Substitutions in a minibinder against a Eubacteriales transcriptional regulator

The target was a transcriptional regulator from Eubacteriales, or possibly one domain of it: MNNLFRQMLICEKKIHQIKLDSIQDDFNQNEWIIMNSLYEVQVEKVLENDAMKHPGVRCLAEMMQCTPPMISKILRGLEKKDMITRSMDQQDKRNVQVTLTEFGKEKVKEGRIVLAAYTDQIVKRFGEEKLGQIIDFMNEFYEVSKEVMNDMNTENN

The starting design was a minibinder of 63 residues: MKEELKVIARYLKLFVRIRAIFLFGYVFINKKITKEEKKKALDDFFKTYRLFQEFKKFIKKLS

Modelled complex:
Amino acid sequence: MNNLFRQMLICEKKIHQIKLDSIQDDFNQNEWIIMNSLYEVQVEKVLENDAMKHPGVRCLAEMMQCTPPMISKILRGLEKKDMITRSMDQQDKRNVQVTLTEFGKEKVKEGRIVLAAYTDQIVKRFGEEKLGQIIDFMNEFYEVSKEVMNDMNTENN
Amino acid sequence: MKEELKVIARYLKLFVRIRAIFLFGYVFINKKITKEEKKKALDDFFKTYRLFQEFKKFIKKLS
Repeated sequence: MNNLFRQMLICEKKIHQIKLDSIQDDFNQNEWIIMNSLYEVQVEKVLENDAMKHPGVRCLAEMMQCTPPMISKILRGLEKKDMITRSMDQQDKRNVQVTLTEFGKEKVKEGRIVLAAYTDQIVKRFGEEKLGQIIDFMNEFYEVSKEVMNDMNTENN
Repeated sequence: MKEELKVIARYLKLFVRIRAIFLFGYVFINKKITKEEKKKALDDFFKTYRLFQEFKKFIKKLS
């Protein structure tokens, strides 16, 4: 048990070291997550009519452990690179609206092409069957973990 | 019990990162993936993230 757990921690560190910015030149990993998410909303319109609660730019950044000052720093950097424009709601100065520039859209498009070529090679070399098995394993682990949490919440443990 | 919960939380955290890499590095950028498949992948990501947060919060109360 300790050996397997230790091996998983080593694997976690290796996966965490995958840097998307080494694959394309325009964005670091946090910038890429924000820019690509804006592209999906504003250009691809994937989330436009979803009844689910849609993740905003800030929500995604927080899941990647970005603080509010870090979010502000990232947005300032992207604006300085002419990738986005920011506007404040005149009635609510904390309601920052972020829009991709045409230059930003083109840079995300370029990055998506390069990253797609990289990930296609990973999928081809790793194998779609193995990838599917990993997804199934993660889904099963999620369901078991959820049952454990539910049991703890419904029992006087 | 505390050690088992910490193991589960670490696995969930690992899976959140793997799902994020998959989502932003493959799913969103692949033109062959439908909007429905993108939504499912996004939902799976957030479900895993929320469960990880629940475990993390619960473990903190025990510590």

Every structure and every effect on binding here came from a computer prediction, and none was measured.

We begin with L51Q, which greatly loosened the binder's predicted hold on the target. Leu51, on the binder's second helix, had rested against the target's Tyr142, Ser145, Lys146 and Met149. With glutamine, the binder could not be placed reliably, perhaps because an amide suited that largely greasy patch poorly. The starting design remained the template, meaning the best design so far.

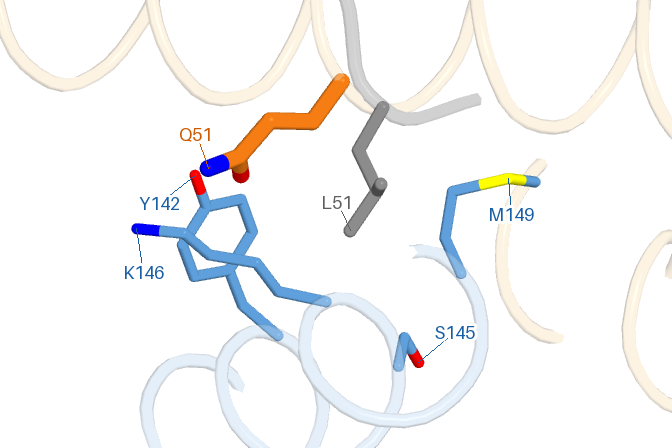
L51Q laid onto the earlier pose, with the old side chain gray, the new one orange, and target residues Tyr142, Ser145, Lys146 and Met149 blue. Each close-up shows one of several predicted models, with close polar atoms joined by dashes; the discussion ignores those that don't recur across predictions.

Relative to the template, F22T made the modelled interaction much weaker. Phe22, on the binder's first helix, had touched the target's Leu131 and Ile135. This mutant also lacked a trustworthy pose, and a small, polar threonine probably could not replace the ring's hydrophobic surface.

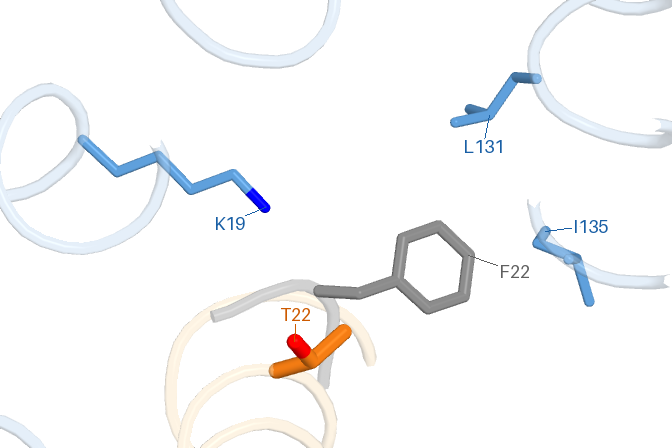
F22T beside target residues Lys19, Leu131 and Ile135.

The L51A mutant looked, in the prediction, like a far worse binder than the template. Again the complex was too uncertain to read. Alanine added no polar group, so the two substitutions here together suggested that the target's patch around Tyr142 and Met149 needed leucine's nonpolar bulk.

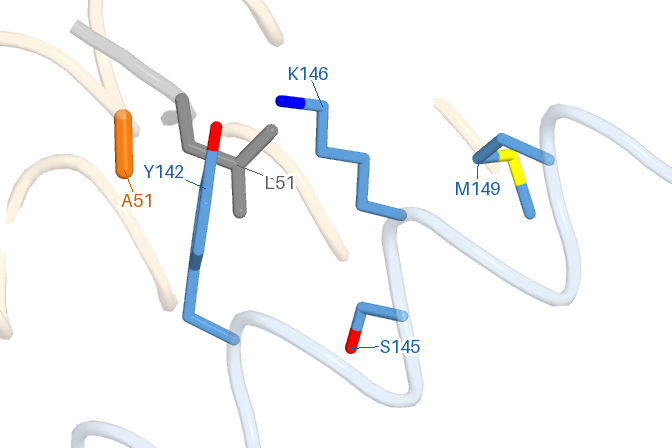
L51A beside target residues Tyr142, Ser145, Lys146 and Met149.

Predicted binding with G25I held about level. The binder's Gly25 had made a backbone hydrogen bond to the target's Thr119, whereas isoleucine leaned on target Leu20. That may have been an even trade, and the substitution was not kept.

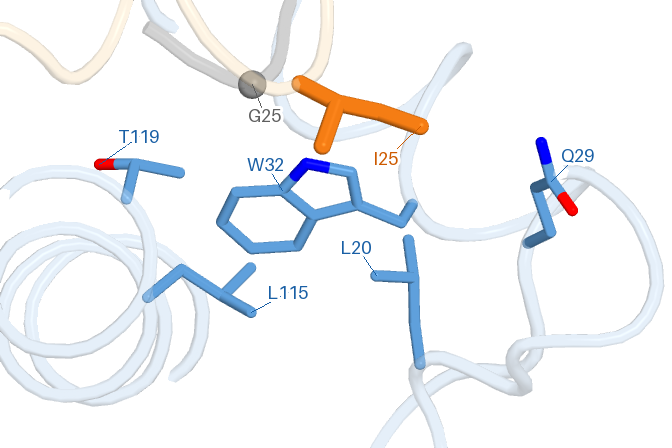
G25I among target residues Leu20, Trp32, Leu115 and Thr119.

I29E was computed to be favorable for binding. The binder's Ile29 had lain against the target's Arg112, Leu115 and Ala116, and glutamate kept Arg112 and Ala116. Its negative charge plausibly suited the arginine, though no salt bridge appeared. The pose also shifted, bringing the binder's N-terminus against target Met1 and Met152 while some contacts further along the first helix fell away. This mutant became the template.

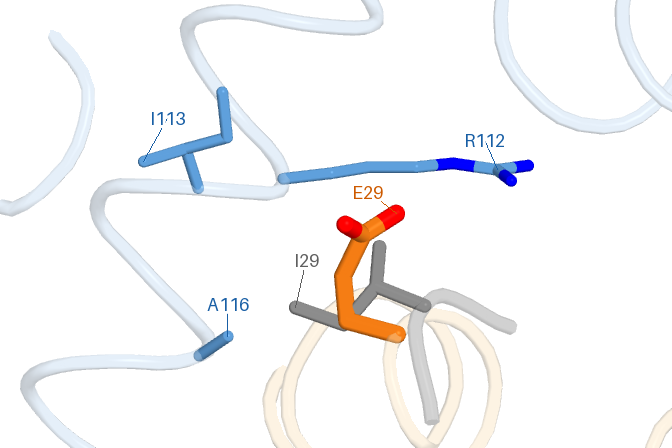
I29E near target residues Arg112, Ile113 and Ala116, with the old binder laid onto the new pose.

For the complex, R50I was predicted to be an affinity-enhancing change. Both side chains touched the target's Gln65, while elsewhere binder Arg17 reached target Asp21 and binder Lys47 reached target Tyr142. The local contact did not explain the gain, but Ile50 was carried forward.

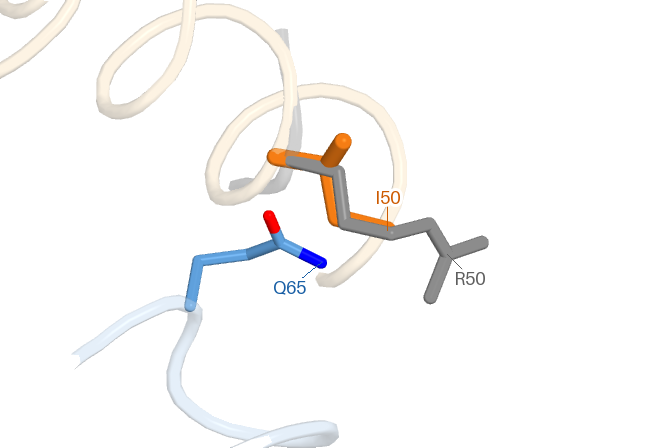
R50I beside target residue Gln65.

With Q53Y, the binder's modelled hold on the target loosened. Tyrosine met the target's Gln65 just as glutamine had. However, binder Arg17 and Lys47 lost the contacts they had just gained, and other contacts formed instead, so the cost may have been indirect.

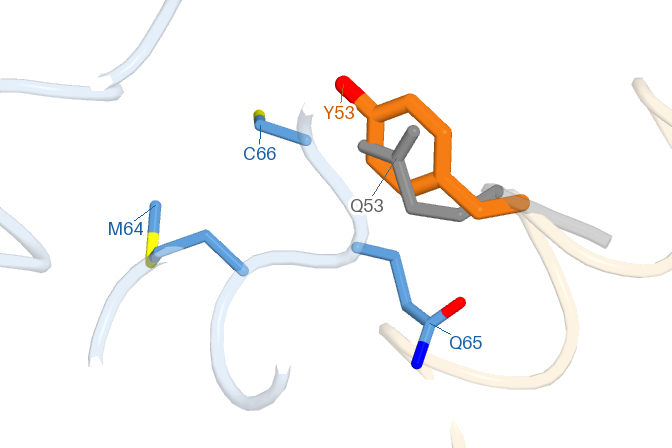
Q53Y beside target residues Met64, Gln65 and Cys66.

Relative to the template, I21V, F55Y and F58K together made the predicted interaction stronger. The binder's smaller Val21 kept target Leu20 and exchanged Leu115 for Ile23 and Tyr118. Binder Tyr55 preserved the ring's packing against target Ser145 and Met149 and added a hydrogen bond to the Ser145 backbone, something a hydroxyl makes possible. Binder Lys58 still lay along target Met149 and Met152, as its long carbon chain allowed, but gave up Asn153. No single substitution could be credited, and all three entered the template.

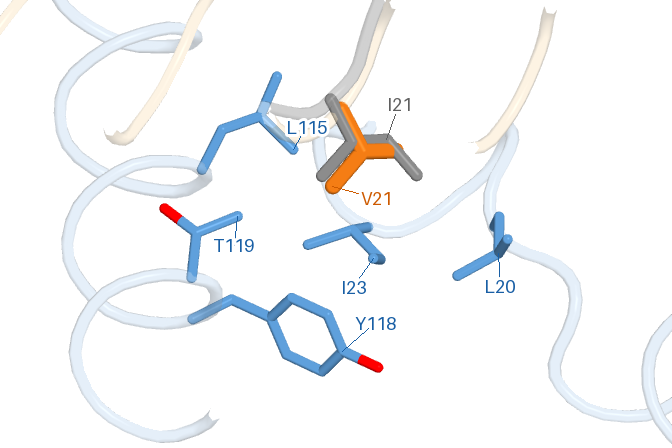
I21V among target residues Leu20, Ile23, Leu115 and Tyr118.

The mutant combining F15H, R19Y and T48A looked like a far worse binder when modelled. The binder's Phe15 had covered target Met138 and Phe141, and histidine kept only Met138. Binder Arg19 had touched Met138 and hydrogen-bonded to target Asn139, while tyrosine found no stable partner. Position 48 only grazed target Tyr142 either way, so the losses lay in the first helix, though their effects were not separated.

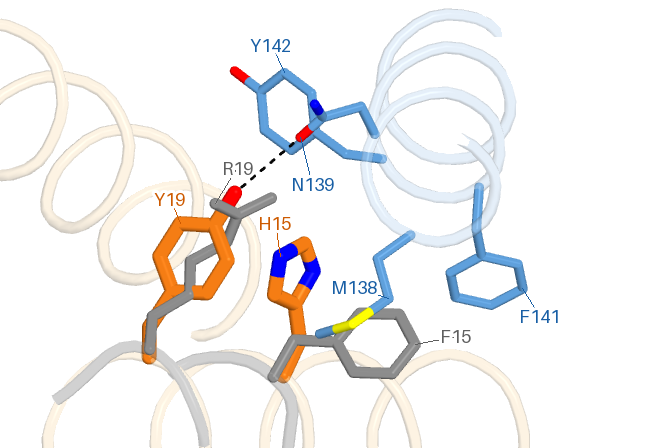
F15H and R19Y beside target residues Met138, Asn139, Phe141 and Tyr142.

Computed binding with G25N worsened sharply. Glycine had only brushed the target in this template, whereas asparagine pressed on target Leu115. Binder Val21 lost target Leu20 and Ile23, and binder Arg17 lost its salt bridge to target Asp21. Since isoleucine had been tolerated here, albeit in the starting design, polarity seemed a likelier problem than size alone.

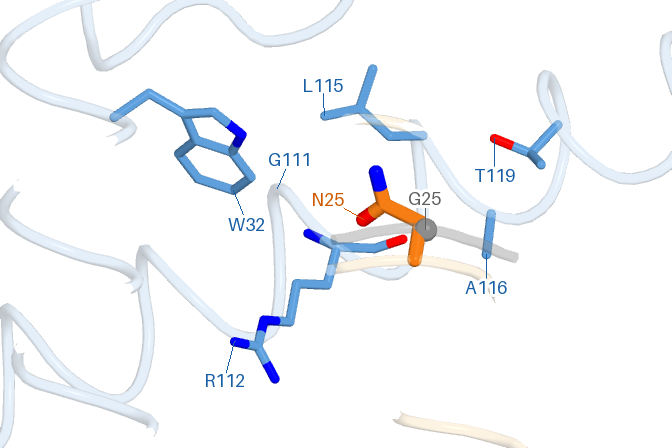
G25N among target residues Trp32, Arg112, Leu115, Ala116 and Thr119.

Together, F15Y, E29M and K58N were predicted to be strongly unfavorable. The binder's Tyr15 and Met29 kept their predecessors' partners, while Asn58 held target Met149 but lost Met152. A hydroxyl in a greasy site, a missing charge beside target Arg112 or the shorter side chain at 58 could each have contributed.

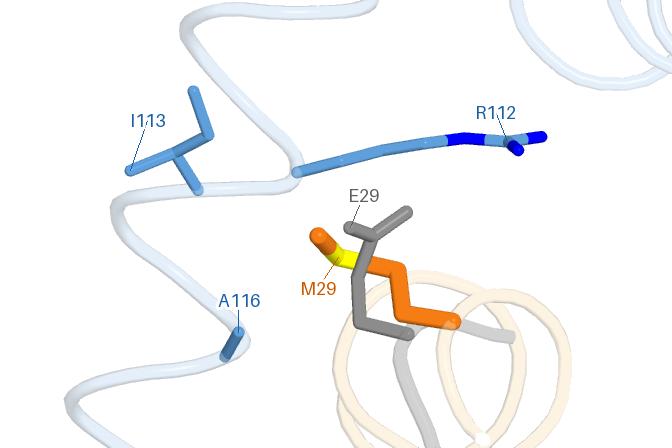
E29M beside target residues Arg112, Ile113 and Ala116.

On its own, E29F was a change that greatly reduced the expected affinity. Phenylalanine kept the target's Ala116 but left Arg112 for Ile113, and the backbone hydrogen bond to target Thr119 passed from binder Tyr26 to Gly25. This supported the idea that an acid near the arginine served better than a hydrophobic group.

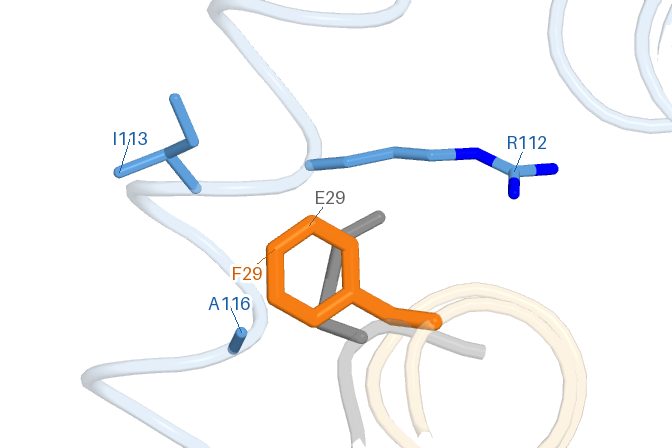
E29F beside target residues Arg112, Ile113 and Ala116.

With F46I, the predicted hold on the target loosened. The binder's Phe46 had spanned target Ile33 and Met63, and isoleucine made no lasting contact. Hydrophobicity alone was apparently not enough without the reach of the ring.

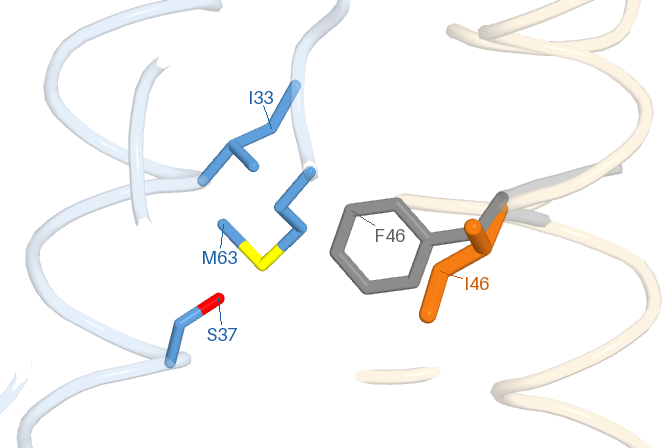
F46I near target residues Ile33, Ser37 and Met63.

Relative to the template, L14E made the computed interaction neither stronger nor weaker. Glutamate kept leucine's contacts with the target's Glu12 and Ile15 and added a hydrogen bond to His16. It also put a negative charge near Glu12, which may have cancelled the benefit. The template kept its leucine.

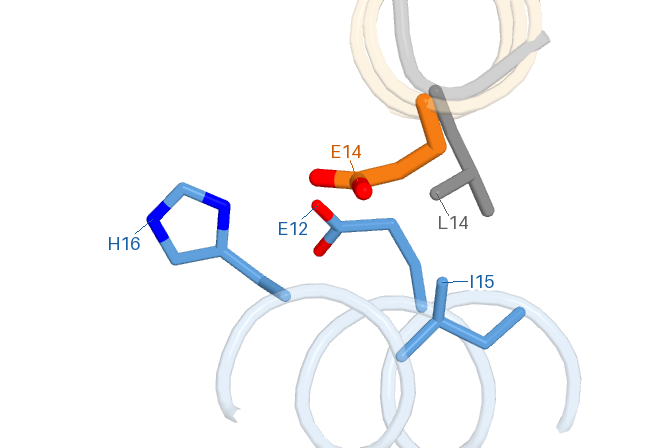
L14E beside target residues Glu12, Ile15 and His16.

The Y11M mutant looked like a worse binder than the template in the prediction. Methionine still touched the target's Met8, Glu12 and Phe141, but could not make tyrosine's hydrogen bond to the Met8 backbone. That bond, and perhaps the rigid ring, seemed to help seat the first helix.

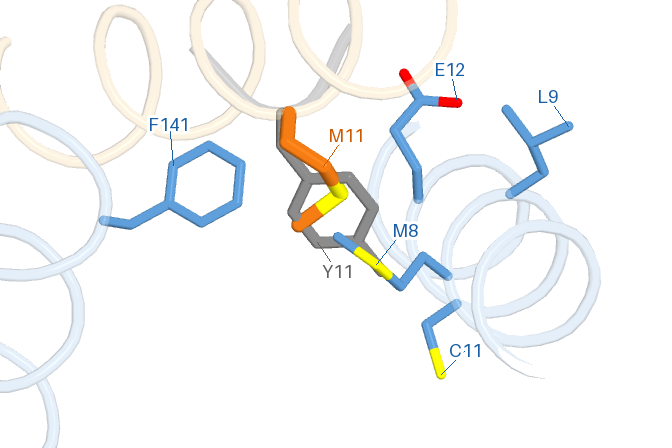
Y11M among target residues Met8, Glu12 and Phe141.

Modelled binding with L42M held steady. Both side chains rested on the target's Leu47, which apparently accepted either medium-sized hydrophobic partner. The template was left unchanged.

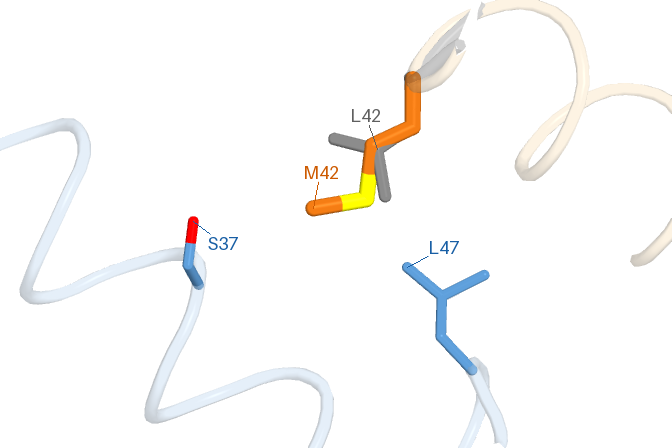
L42M near target residues Ser37 and Leu47.

The combination of Y11M, V21I and Q53N was computed to be very unfavorable. The binder's Met11 again lacked the bond to target Met8, and binder Ile21 traded target Leu20, Ile23 and Tyr118 for Leu115. Binder Asn53 gained a hydrogen bond to the backbone of target Met64. The drop exceeded that of Y11M alone, suggesting a further cost from one or both companions.

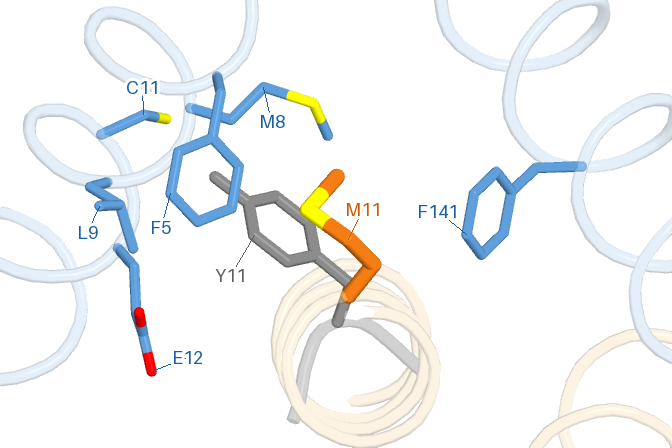
Y11M among target residues Phe5, Met8, Glu12 and Phe141.

For the complex, F28P, K39F and Y55F amounted to a large reduction in predicted affinity. The binder's Phe28 had lain against target Glu40 and Arg112. Proline, which tends to disrupt helices, made no steady contact, and neighboring Glu29 lost target Arg112 and Ala116. Binder Phe55 lacked the hydrogen bond to target Ser145, while position 39 stayed at the fringe. The blame could not be divided among them.

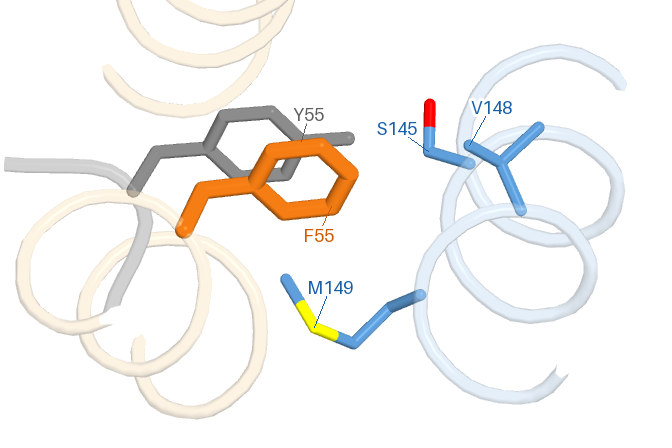
Y55F beside target residues Ser145, Val148 and Met149.

With I8Y, L14F and E29Q, the binder's computed hold loosened greatly. Its Tyr8 still touched target Phe141, and its Phe14 kept target Ile15 but lost Glu12. Binder Gln29 hydrogen-bonded to the backbone of target Arg112 but left Ala116. Losing the charge at 29 fitted the earlier pattern, although the two bulkier rings could also have mattered.

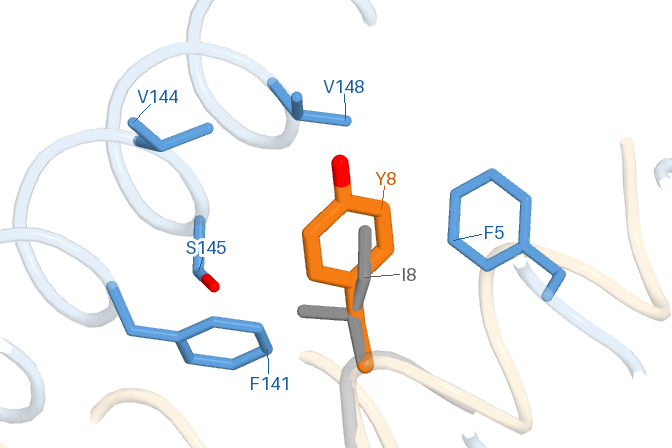
I8Y near target residues Phe5, Phe141, Val144, Ser145 and Val148.

The best design overall carried I21V, I29E, R50I, F55Y and F58K, and was predicted to bind far better than the start, with a confidently modelled interface.

Its sequence was: MKEELKVIARYLKLFVRIRAVFLFGYVFENKKITKEEKKKALDDFFKTYILFQEYKKKIKKLS

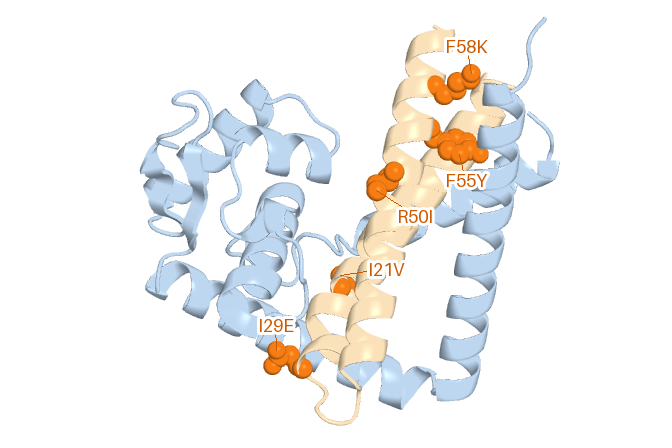
The whole final complex, with the target pale blue, the binder pale orange, and the side chains that differ from the start as orange spheres.

So what did this target want? The predictions favored substantial hydrophobic side chains on both binder helices: Leu51 against target Tyr142 and Met149, Phe22 against target Thr119 and Ile122 in the final pose, and Phe46 against target Ile33 and Met63. They also favored binder Tyr11, bonded to the backbone of target Met8, an acid at 29 beside target Arg112, and isoleucine over arginine at 50. The binder's Val21, Tyr55 and Lys58 were favored as a set, and the case for keeping its Phe15, Arg19 and Phe28 likewise rested on combined substitutions.

Binder positions 14 and 42 allowed some latitude. The predictions argued against small or polar replacements at 22 and 51, removing the rings at 11 and 46, asparagine at 25, tyrosine at 53, and a hydrophobic side chain in place of the glutamate at 29.